# Side-chain replacements in a nanobody against molybdopterin synthase

The target is the molybdopterin synthase catalytic subunit.

Target sequence: MSVELVNGPFDPWARLARAQANLTSQTQCGACAVFVGSMRDFNEGDAVNDMTLEHYPGMTERALSRIVAEAEERWPLGEALIAHRVGPITPGESIVLTAVWSAHREAAFAACRYLIEELKHRAPFWKKETLTAGGTRWVTRNTPAGDGTDQSAGASS

Starting nanobody, numbered sequentially along the chain: QVQLQESGGGLVQPGGSLRLSCAASGFTSGDYFDSWVRQAPEKGLEWVSTINEDGSEIYYKDSVKGRFTVSRDNAKNTLYLQMNSLKPEDAAQYYCARLYWEERGGRPSAKVLRGQGTQVTVSS

The predicted pose of the binder on its target:
């Protein structure tokens, strides 16, 4: 329930509002930290203005849920959320929302940062066109979120 | 050092069957998920099926459910895809892929390795 993969256009603010409305610990959370990632408009690295972000259904949700569970074990959180887009994406569109509610701001900031940094390294997303074959572990990256296996990491932050 | 090697592709009539194999070598023990993906001419990669290390989680693309079965033999370090009732739209280069996590500096990092693929052709 803390993790959602979204096919198609995605409104992080509507997702955030829904999560806020469903909090079971609303009166105990004085802080909410939020990160929203969007696709940037690049003139380099990709020959294409658009990309398609692929993933492994089932496995991706499990990897993201594991990250959320780790954050909940490390910090005293009321709620934590990852919503991440898959499929075709154009520049300016939202890709990822991470949100954390907690009693105090220190845990909220730390956990929210943990969510985004970990998903960048551990979430199994890839471009539709993968370059690696036959014993390499390259995955072409052209998204700012979640791909830690790309040998040309300088093309995406 | 790490490798995935697919085999078992070929030419088959519509309605026929093939069994693909993927031999894995060089991996250390740990959590991982194995997937079959495919690429038809003029199309991008398409996910087909995923199985975790012990077979307790198995997922299929809707269009192949009931026709394809993914499995593994951990003693042989081999992943299989049994394809029955093959259709022309199943013709593609089929790849196995392993998603696994390596710890570097105490932090897991997701890695994906994909083999070179094996061709499945469904005759007209």
């Amino acid at each position: 329930m803390s993790v959602e993969l979204v096919n198609g256009p995605f409104d992080p603010w509507a997702r955030l509002a829904r999560a806020q409305a469903n909090l079971t610990s609303q009166t105990q959370c004085g802080a909410c930290a939020v990160f929203v990632g969007s696709m940037r408009d690049f003139n380099e690295g990709d020959a294409v203005n658009d990309m398609t972000l692929e993933h492994y259904p089932g496995m991706t949700e499990r990897a993201l849920s594991r990250i959320v569970a780790e954050a909940e074990e490390r910090w005293p959180l009321g709620e934590a959320l990852i919503a991440h887009r898959v499929g075709p994406i154009t520049p300016g569109e939202s890709i990822v929302l991470t949100a954390v509610w907690s009693a105090h701001r220190e845990a909220a900031f730390a956990a929210c940062r943990y969510l985004i940094e970990e998903l960048k390294h551990r979430a199994p997303f890839w471009k539709k066109e993968t370059l690696t074959a036959g014993g390499t572990r390259w995955v072409t990256r052209n998204t700012p979120a979640g791909d830690g296996t790309d040998q040309s990491a300088g093309a995406s932050s | 050092q790490v490798q995935l090697q697919e085999s078992g592709g070929g030419l088959v009539q519509p309605g026929g069957s093939l069994r693909l194999s993927c031999a894995a070598s060089g991996f250390t023990s740990g959590d991982y998920f194995d997937s079959w993906v495919r690429q038809a001419p003029e199309k991008g990669l398409e996910w087909v099926s995923t199985i975790n290390e012990d077979g307790s989680e198995i997922y299929y693309k809707d269009s192949v459910k009931g026709r394809f079965t993914v499995s593994r033999d951990n003693a042989k370090n081999t992943l299989y895809l049994q394809m029955n009732s093959l259709k022309p739209e199943d013709a593609a280069q089929y790849y196995c892929a392993r998603l696994y996590w390596e710890e570097r500096g105490g932090r897991p990092s997701a890695k994906v390795l994909r083999g070179q693929g094996t061709q499945v052709t469904v005759s007209s």

Every structure and binding outcome described here comes from computation, not from experiment.

## Candidate 1

The starting nanobody is the first parent sequence, the design to beat. It receives Phe33Asn + Thr50Ile + Tyr59Phe + Leu99Ile. Binder Phe33, Thr50 and Leu99 surround target Met59, with Phe33 also reaching target Arg62 and Leu99 target Pro124. Binder Tyr59 rests on target Gly58.

The nanobody carrying these replacements is predicted to underperform the parent sequence in binding. It cannot be placed reliably on the target, and no single replacement can be blamed.

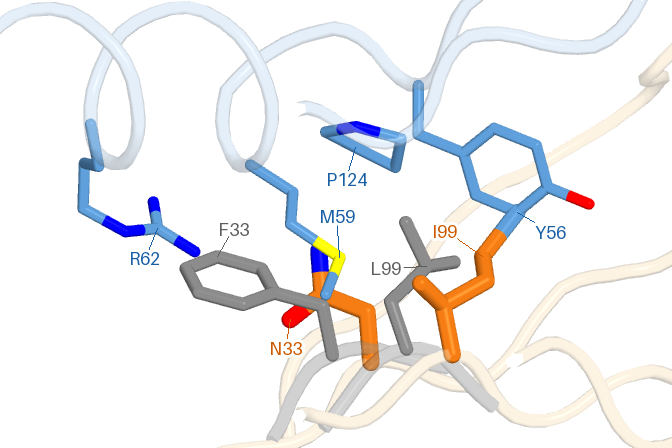
Leu99Ile and Phe33Asn, with old side chains in gray, new ones in orange, and target Tyr56, Met59, Arg62 and Pro124 in blue. Each close-up shows one of several predicted models, with close polar atoms joined by dashes; the description keeps to bonds found in a majority of the models.

## Candidate 2

Leu99Pro changes only the CDR3 leucine that lies against target Met59 and Pro124.

In the model, this variant looks like a far worse binder than the parent sequence, and no dependable complex emerges. Proline has less reach, lacks a backbone NH and restricts the chain, so it may distort the base of CDR3.

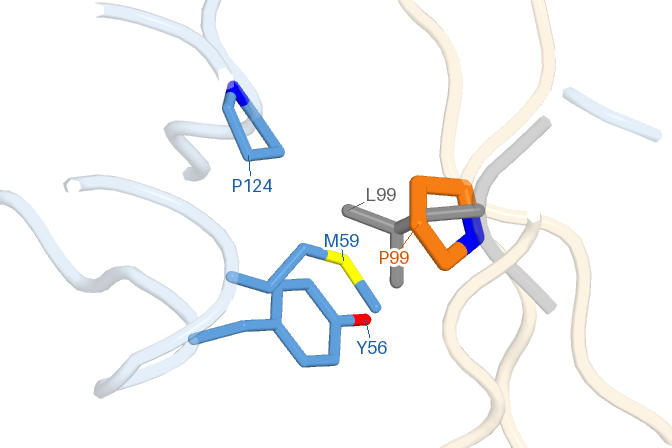
Leu99Pro laid onto the earlier design's pose, with target Tyr56, Met59 and Pro124.

## Candidate 3

Arg107Asn replaces a CDR3 arginine that forms a salt bridge with target Glu118.

The predicted verdict is a gain, and this becomes the parent sequence. Asn107 only grazes Glu118 and the nanobody shifts. Binder Trp101 now meets target Met59, while binder Thr50 leaves that methionine and binder Ala97 leaves target Tyr56. The new seating may be worth more than the salt bridge, since exposed charges are already well satisfied by water.

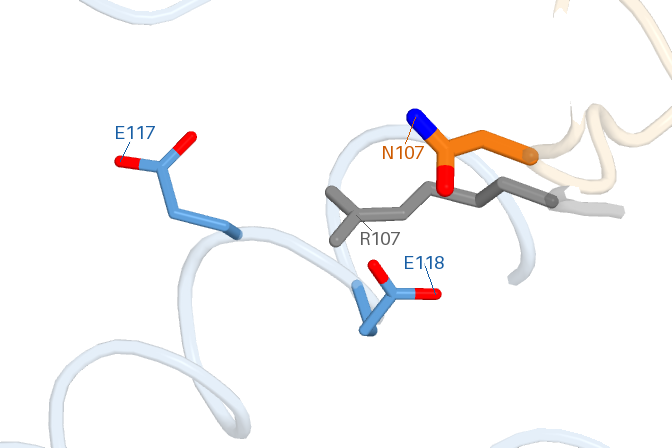
Arg107Asn beside target Glu117 and Glu118.

## Candidate 4

Next comes Phe33Lys + Leu99Pro + Trp101Glu + Ala110Gly. Binder Phe33 covers target Gly58, Met59 and Arg62, and binder Leu99 touches target Tyr56 and Met59. Binder Trp101 lies against target Met59, Ala63 and Arg122, hydrogen-bonding to the arginine's backbone. Binder Ala110 touches that arginine too and makes a backbone-to-backbone hydrogen bond with target His121.

This candidate falls far short of the parent sequence in predicted binding, and its position is uncertain. Trading aromatic rings for charges could be costly, but the proline alone might account for the loss.

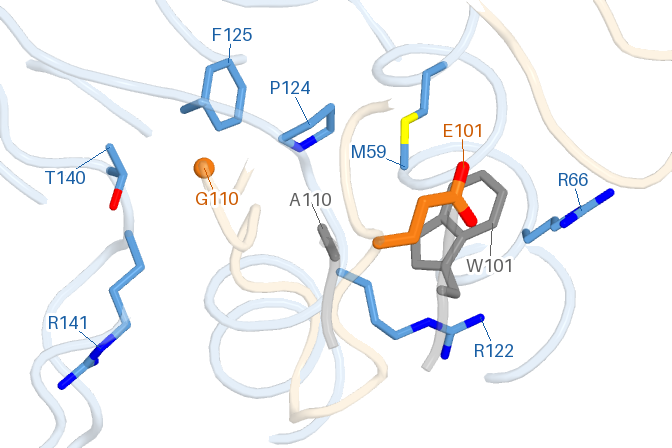
Trp101Glu and Ala110Gly laid onto the earlier design's pose, near target Met59, Arg66, Arg122 and Pro124.

## Candidate 5

Leu99Pro appears alone again, now in the Asn107 background, where the leucine contacts target Tyr56 and Met59.

The variant is modelled as a much poorer binder than the parent sequence, with no trustworthy placement. The same result in both backgrounds suggests that proline itself is unsuited to this position.

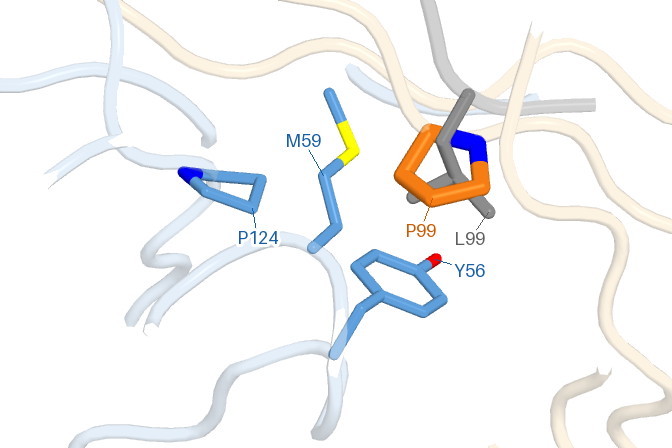
Leu99Pro superimposed on the earlier design's pose, beside target Tyr56, Met59 and Pro124.

## Candidate 6

This candidate carries Asp31Leu + Phe33Ser + Glu57Thr + Ala110Leu. Binder Asp31 forms salt bridges with target Arg62 and Arg66, and binder Glu57 also pairs with Arg62. Binder Phe33 covers target Gly58, Met59 and Arg62, while binder Ala110 meets target His121 and Arg122.

The computed verdict is a large loss. No reliable geometry is available, but removing acids and an aromatic ring from beside a positively charged helix is a plausible cause.

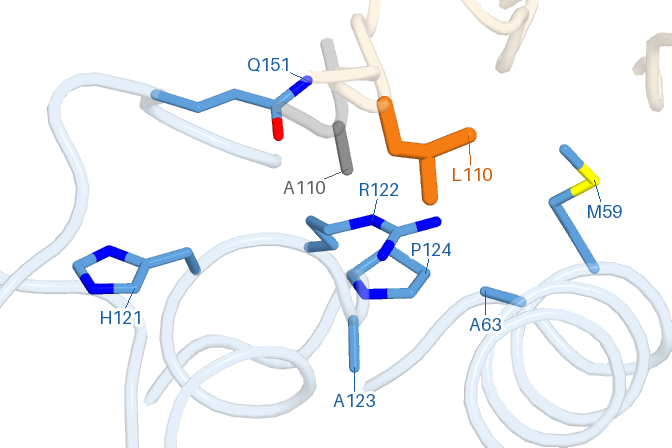
Ala110Leu with target His121, Arg122, Ala123 and Pro124.

## Candidate 7

Ala110Gln lengthens the small CDR3 residue that sits against target Arg122 and pairs its backbone with that of target His121.

The resulting nanobody is expected to bind less well than the parent sequence. Gln110 still touches Arg122 and hydrogen-bonds to its backbone, but the His121 bond disappears. In the shifted complex, binder Trp101 abandons target Arg122 for Arg66, and binder Val37 reaches target Tyr56. The larger side chain appears to displace the tryptophan, so its new bond comes at the expense of existing ones.

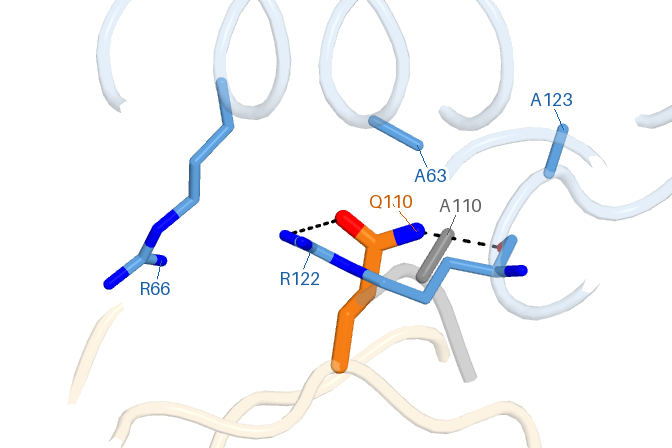
Ala110Gln, with the old binder laid onto the new pose, near target Ala63, Arg66, Arg122 and Ala123.

## Candidate 8

Leu99Met puts an unbranched side chain where leucine touches target Tyr56 and Met59.

The prediction makes this a worse binder than the parent sequence. The nanobody moves, and Met99 keeps Met59 but loses Tyr56. Being hydrophobic is apparently insufficient here: flexible methionine may fill the space less snugly than a branched residue.

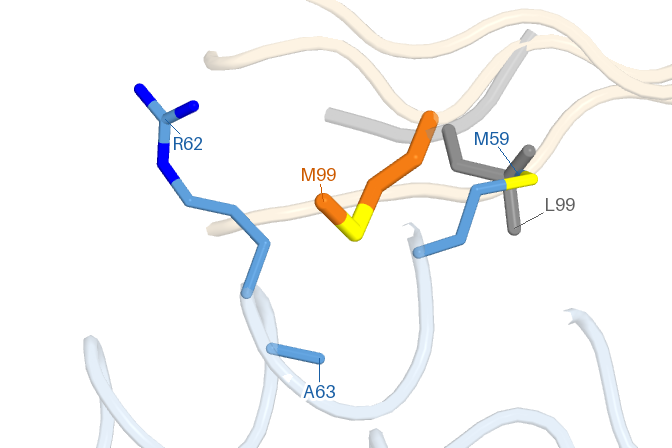
Leu99Met, with the old binder laid onto the new pose, near target Met59, Arg62 and Ala63.

## Candidate 9

Leu99Ile exchanges the same leucine, against target Tyr56 and Met59, for an isomer that branches closer to the backbone.

The modelled result is a gain, and Ile99 joins Asn107 in the parent sequence. Ile99 retains only Tyr56. As the nanobody resettles, its Trp47 gains target Tyr56 and its Tyr59 gains target Met59. Meanwhile, binder Asp31, Phe33 and Trp101 lose target Arg62, Gly58 and Met59, respectively. Better enclosure of Tyr56 may help, although this mixed exchange does not clearly explain the result.

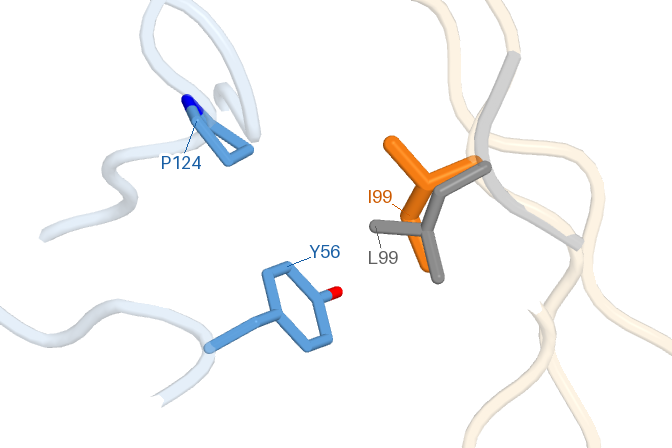
Leu99Ile, with the old binder laid onto the new pose, beside target Tyr56 and Pro124.

## Candidate 10

Trp101Glu + Ser109Gln + Lys111Gly + Val112Ile all fall in CDR3. Trp101 lies against target Arg122 and bonds to its backbone. Binder Ser109 and Val112 brush target His121 and Tyr56, respectively, while binder Lys111 has no consistent partner.

This combination trails far behind the parent sequence in predicted binding. Yet Glu101 forms salt bridges with target Arg66 and Arg122, Gln109 and Ile112 make fuller contact with their partners, and binder Ile99 gains target Met59 and Pro124. The shift pulls binder Trp47 off target Tyr56 and binder Tyr59 off target Met59. Charge pairs may be a poor substitute for tryptophan's broad ring, though that replacement is not isolated.

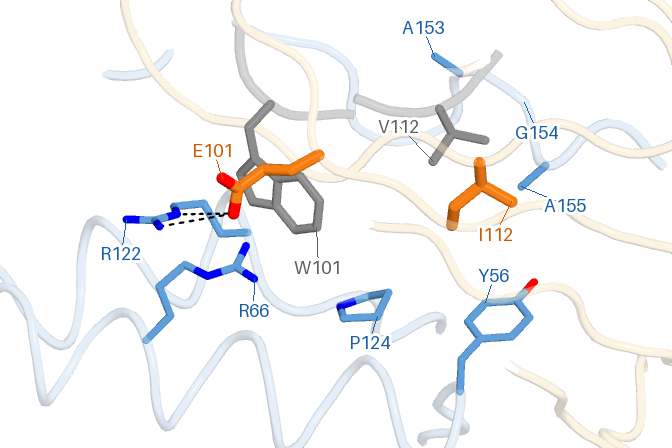
Val112Ile and Trp101Glu with target Tyr56, Arg66, Arg122 and Pro124.

## Candidate 11

Ser109His places a ring where serine only skims target His121.

The variant looks like a weaker binder than the parent sequence in the model. His109 does settle against His121. The nanobody shifts, restoring its Asp31 bridge to target Arg62 and its Phe33 contact with target Gly58, while its Tyr59 trades target Met59 for Pro57. These contacts do not explain the loss.

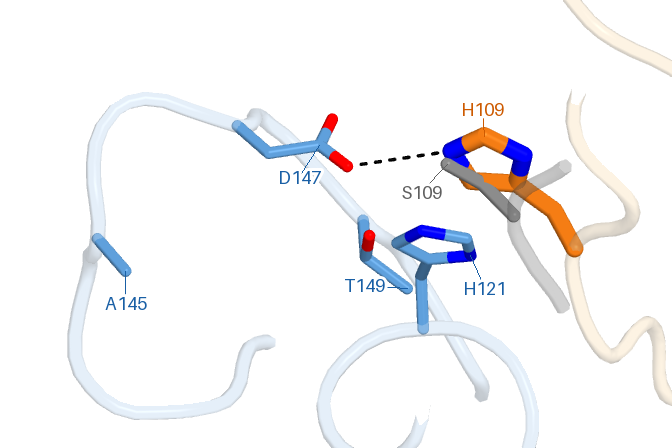
Ser109His with target His121, Ala145, Asp147 and Thr149.

## Candidate 12

The replacements are Asp31Trp + Ser35Leu + Glu57Tyr + Ile99Tyr. Binder Asp31 pairs with target Arg66, and binder Glu57 pairs with target Arg62 while touching Met59. Binder Ser35 and Ile99 both contact target Tyr56.

The predicted verdict is a heavy loss. The nanobody docks differently, with Trp31 against Arg66 and Tyr57 against Arg62 in place of the salt bridges. Leu35 and Tyr99 move to target Met59, and Tyr99 also reaches target Pro124 and bonds to the Arg122 backbone. The added bulk probably leaves too little room for Tyr56, and the missing charges may contribute.

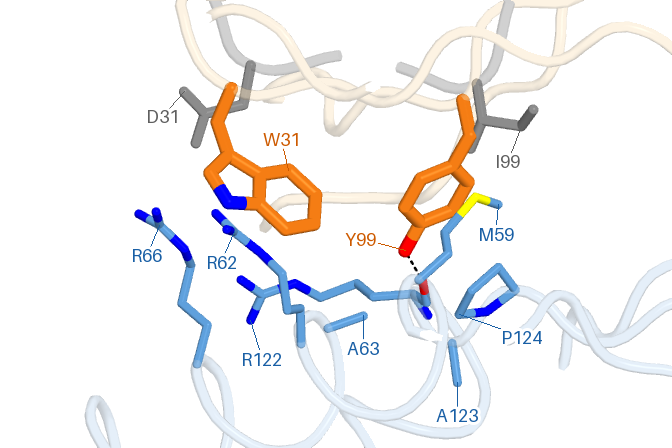
Ile99Tyr and Asp31Trp with target Met59, Arg62, Arg66, Arg122 and Pro124.

## Candidate 13

Here the set is Asn52Asp + Tyr59Phe + Pro108Ala + Lys111Ile. Binder Asn52 lightly touches target Met59, binder Tyr59 covers target Gly58 and Met59, and binder Pro108 rests on target Arg122. Binder Lys111 makes no lasting contact.

This nanobody is predicted to bind far less well than the parent sequence, and its placement is unresolved. Losing proline could loosen CDR3, but the individual effects cannot be separated.

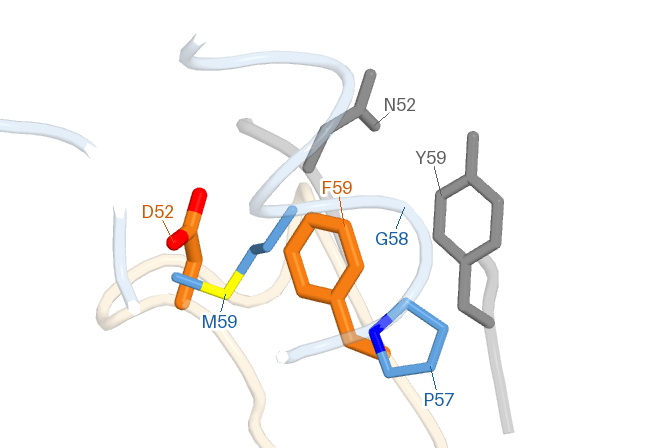
Tyr59Phe and Asn52Asp beside target Pro57, Gly58 and Met59.

## Candidate 14

Asn107Arg returns arginine to a position where asparagine scarcely reaches target Glu118.

The variant is computed to be a worse binder than the parent sequence. Arg107 restores the Glu118 salt bridge and both touches and hydrogen-bonds to target His121. With the accompanying shift, target Met59 gains binder Ile99 but loses binder Tyr59. As in candidate 3, the cost of immobilizing arginine and stripping away its water may outweigh its contacts in this background.

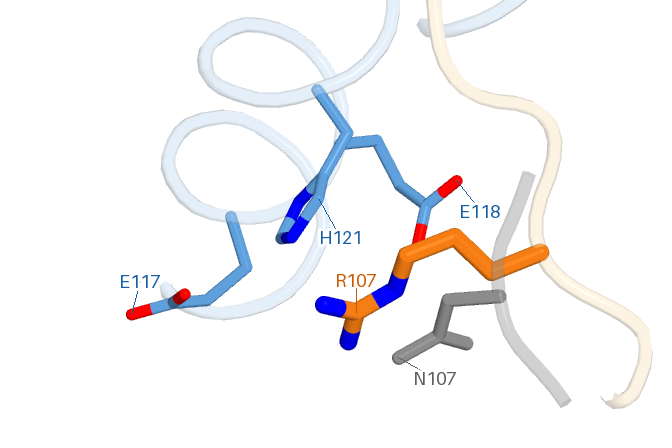
Asn107Arg with target Glu117, Glu118 and His121.

## Candidate 15

Ile99Phe introduces an aromatic ring where isoleucine meets target Tyr56.

The modelled verdict is a large loss, with no credible bound arrangement. The rigid ring is probably too big for this space, which would also fit the result for the Tyr99 combination in candidate 12.

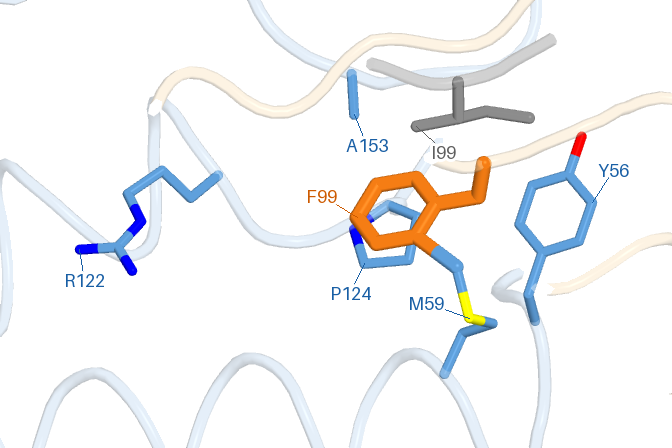
Ile99Phe with target Tyr56, Met59, Arg122 and Pro124.

## Candidate 16

Ile99Leu + Tyr100Phe + Asn107Arg + Ser109His all lie in CDR3. Ile99 contacts target Tyr56, and binder Tyr100 has no stable partner. Binder Asn107 and Ser109 just reach target Glu118 and His121, respectively.

This nanobody is predicted to outperform the parent sequence in binding, and takes its place. Leu99 spans target Tyr56 and Met59, and Phe100 grazes that methionine. Arg107 bridges to Glu118 and hydrogen-bonds to His121, against which His109 also rests. After a shift, binder Asp31, Phe33 and Val37 gain target Arg62, Gly58 and Tyr56, respectively, while binder Tyr59 loses target Met59.

Leu99, Arg107 and His109 each fare worse in single comparisons, so context seems to matter. Arg107 and His109 may cooperate around His121, or Phe100, never tested alone, may reshape the loop.

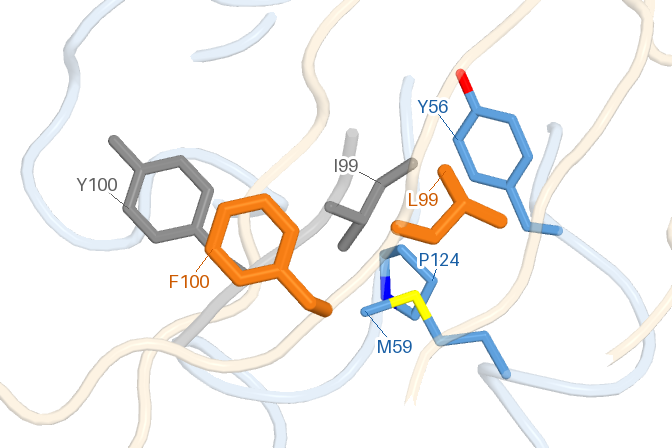
Ile99Leu and Tyr100Phe with target Tyr56, Met59 and Pro124.

## Candidate 17

His109Ser + Ala110Arg + Lys111Ala + Val112Asp rewrites a continuous stretch of CDR3. His109 touches target His121, and binder Ala110 bonds to that residue's backbone while contacting target Arg122 and Pro124. Binder Lys111 brushes target Met59, and binder Val112 lies against target Tyr56.

In the prediction, this variant looks much weaker than the parent sequence and finds no well-defined position. Arg110 may crowd the backbone pairing, and Asp112 would put a charge in a nonpolar patch, but neither is tested separately.

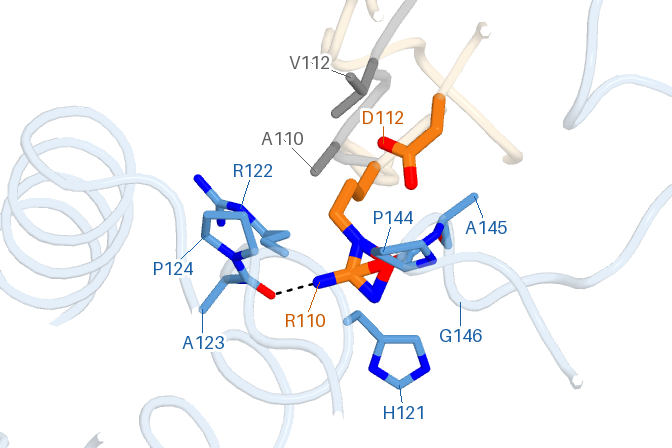
Ala110Arg and Val112Asp with target His121, Arg122, Ala123 and Pro124.

## Candidate 18

Ser35Met enlarges a small CDR1 residue that contacts target Tyr56.

The computed verdict is a steep loss. Met35 still touches Tyr56, but the nanobody shifts. Its Phe33 leaves target Gly58, its Val37 leaves target Tyr56, and its Thr50 loses a hydrogen bond to the target Pro57 backbone. Binder Leu45 and Leu99 gain target Trp138 and Pro124, respectively. The longer side chain probably wedges apart a closely fitted patch.

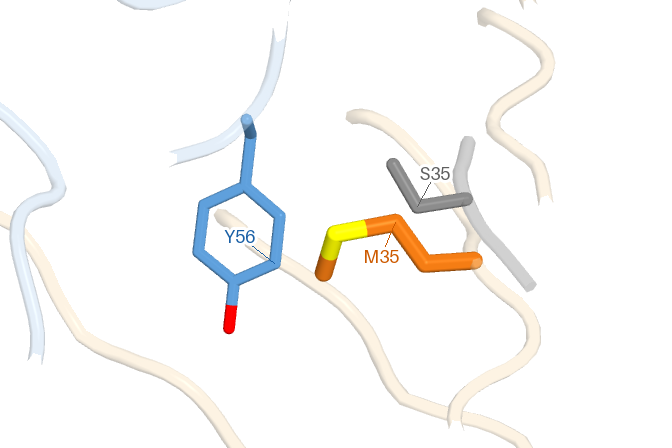
Ser35Met beside target Tyr56.

## What this target wants from a binder

Candidate 16 is the best design overall, with predicted binding far better than that of the start. Positions 99 and 107 end with their starting residues, so the net change is Tyr100Phe + Ser109His.

Final sequence: QVQLQESGGGLVQPGGSLRLSCAASGFTSGDYFDSWVRQAPEKGLEWVSTINEDGSEIYYKDSVKGRFTVSRDNAKNTLYLQMNSLKPEDAAQYYCARLFWEERGGRPHAKVLRGQGTQVTVSS

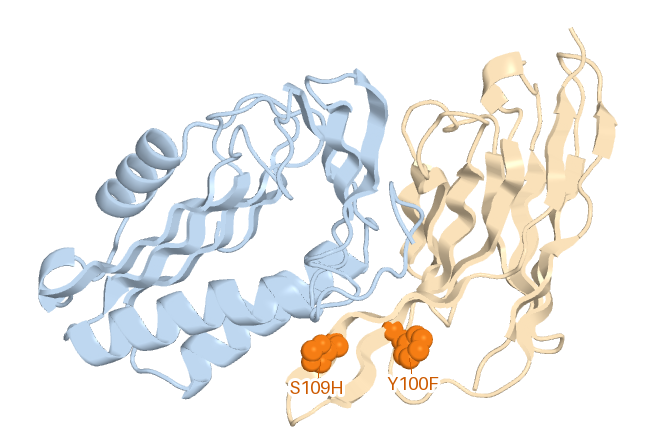
The whole final complex, with the target in pale blue, the binder in pale orange, and Tyr100Phe and Ser109His as orange spheres.

The final interface is modelled with confidence. Around target Tyr56, the predictions favor a close, largely nonpolar cradle of binder Ser35, Val37, Trp47, Leu99 and Val112. Position 35 appears to need a small side chain, and position 99 a branched aliphatic one, leucine or isoleucine depending on its neighbors.

From target Pro57 to Arg66, they favor aromatic packing flanked by acids. Binder Phe33, Tyr59 and Trp101 supply the rings, and binder Thr50 bonds to the target backbone. Binder Asp31 and Glu57 pair with target Arg62, and Asp31 also with target Arg66. These binder positions change only in groups, so their individual importance is less certain.

From target Glu118 to Pro124, they favor a closely fitted CDR3. A small Ala110 pairs with the target His121 backbone, while binder Trp101 and Pro108 lie against target Arg122. Binder Arg107 and His109 are favored only in the combination that includes Leu99 and Phe100.

The predictions argue against proline, methionine or aromatic rings at binder position 99, extra bulk at 35 or 110, and combinations that strip away the interface's rings and acids. They also caution against judging a replacement by its own new contact, since that contact often comes with losses elsewhere.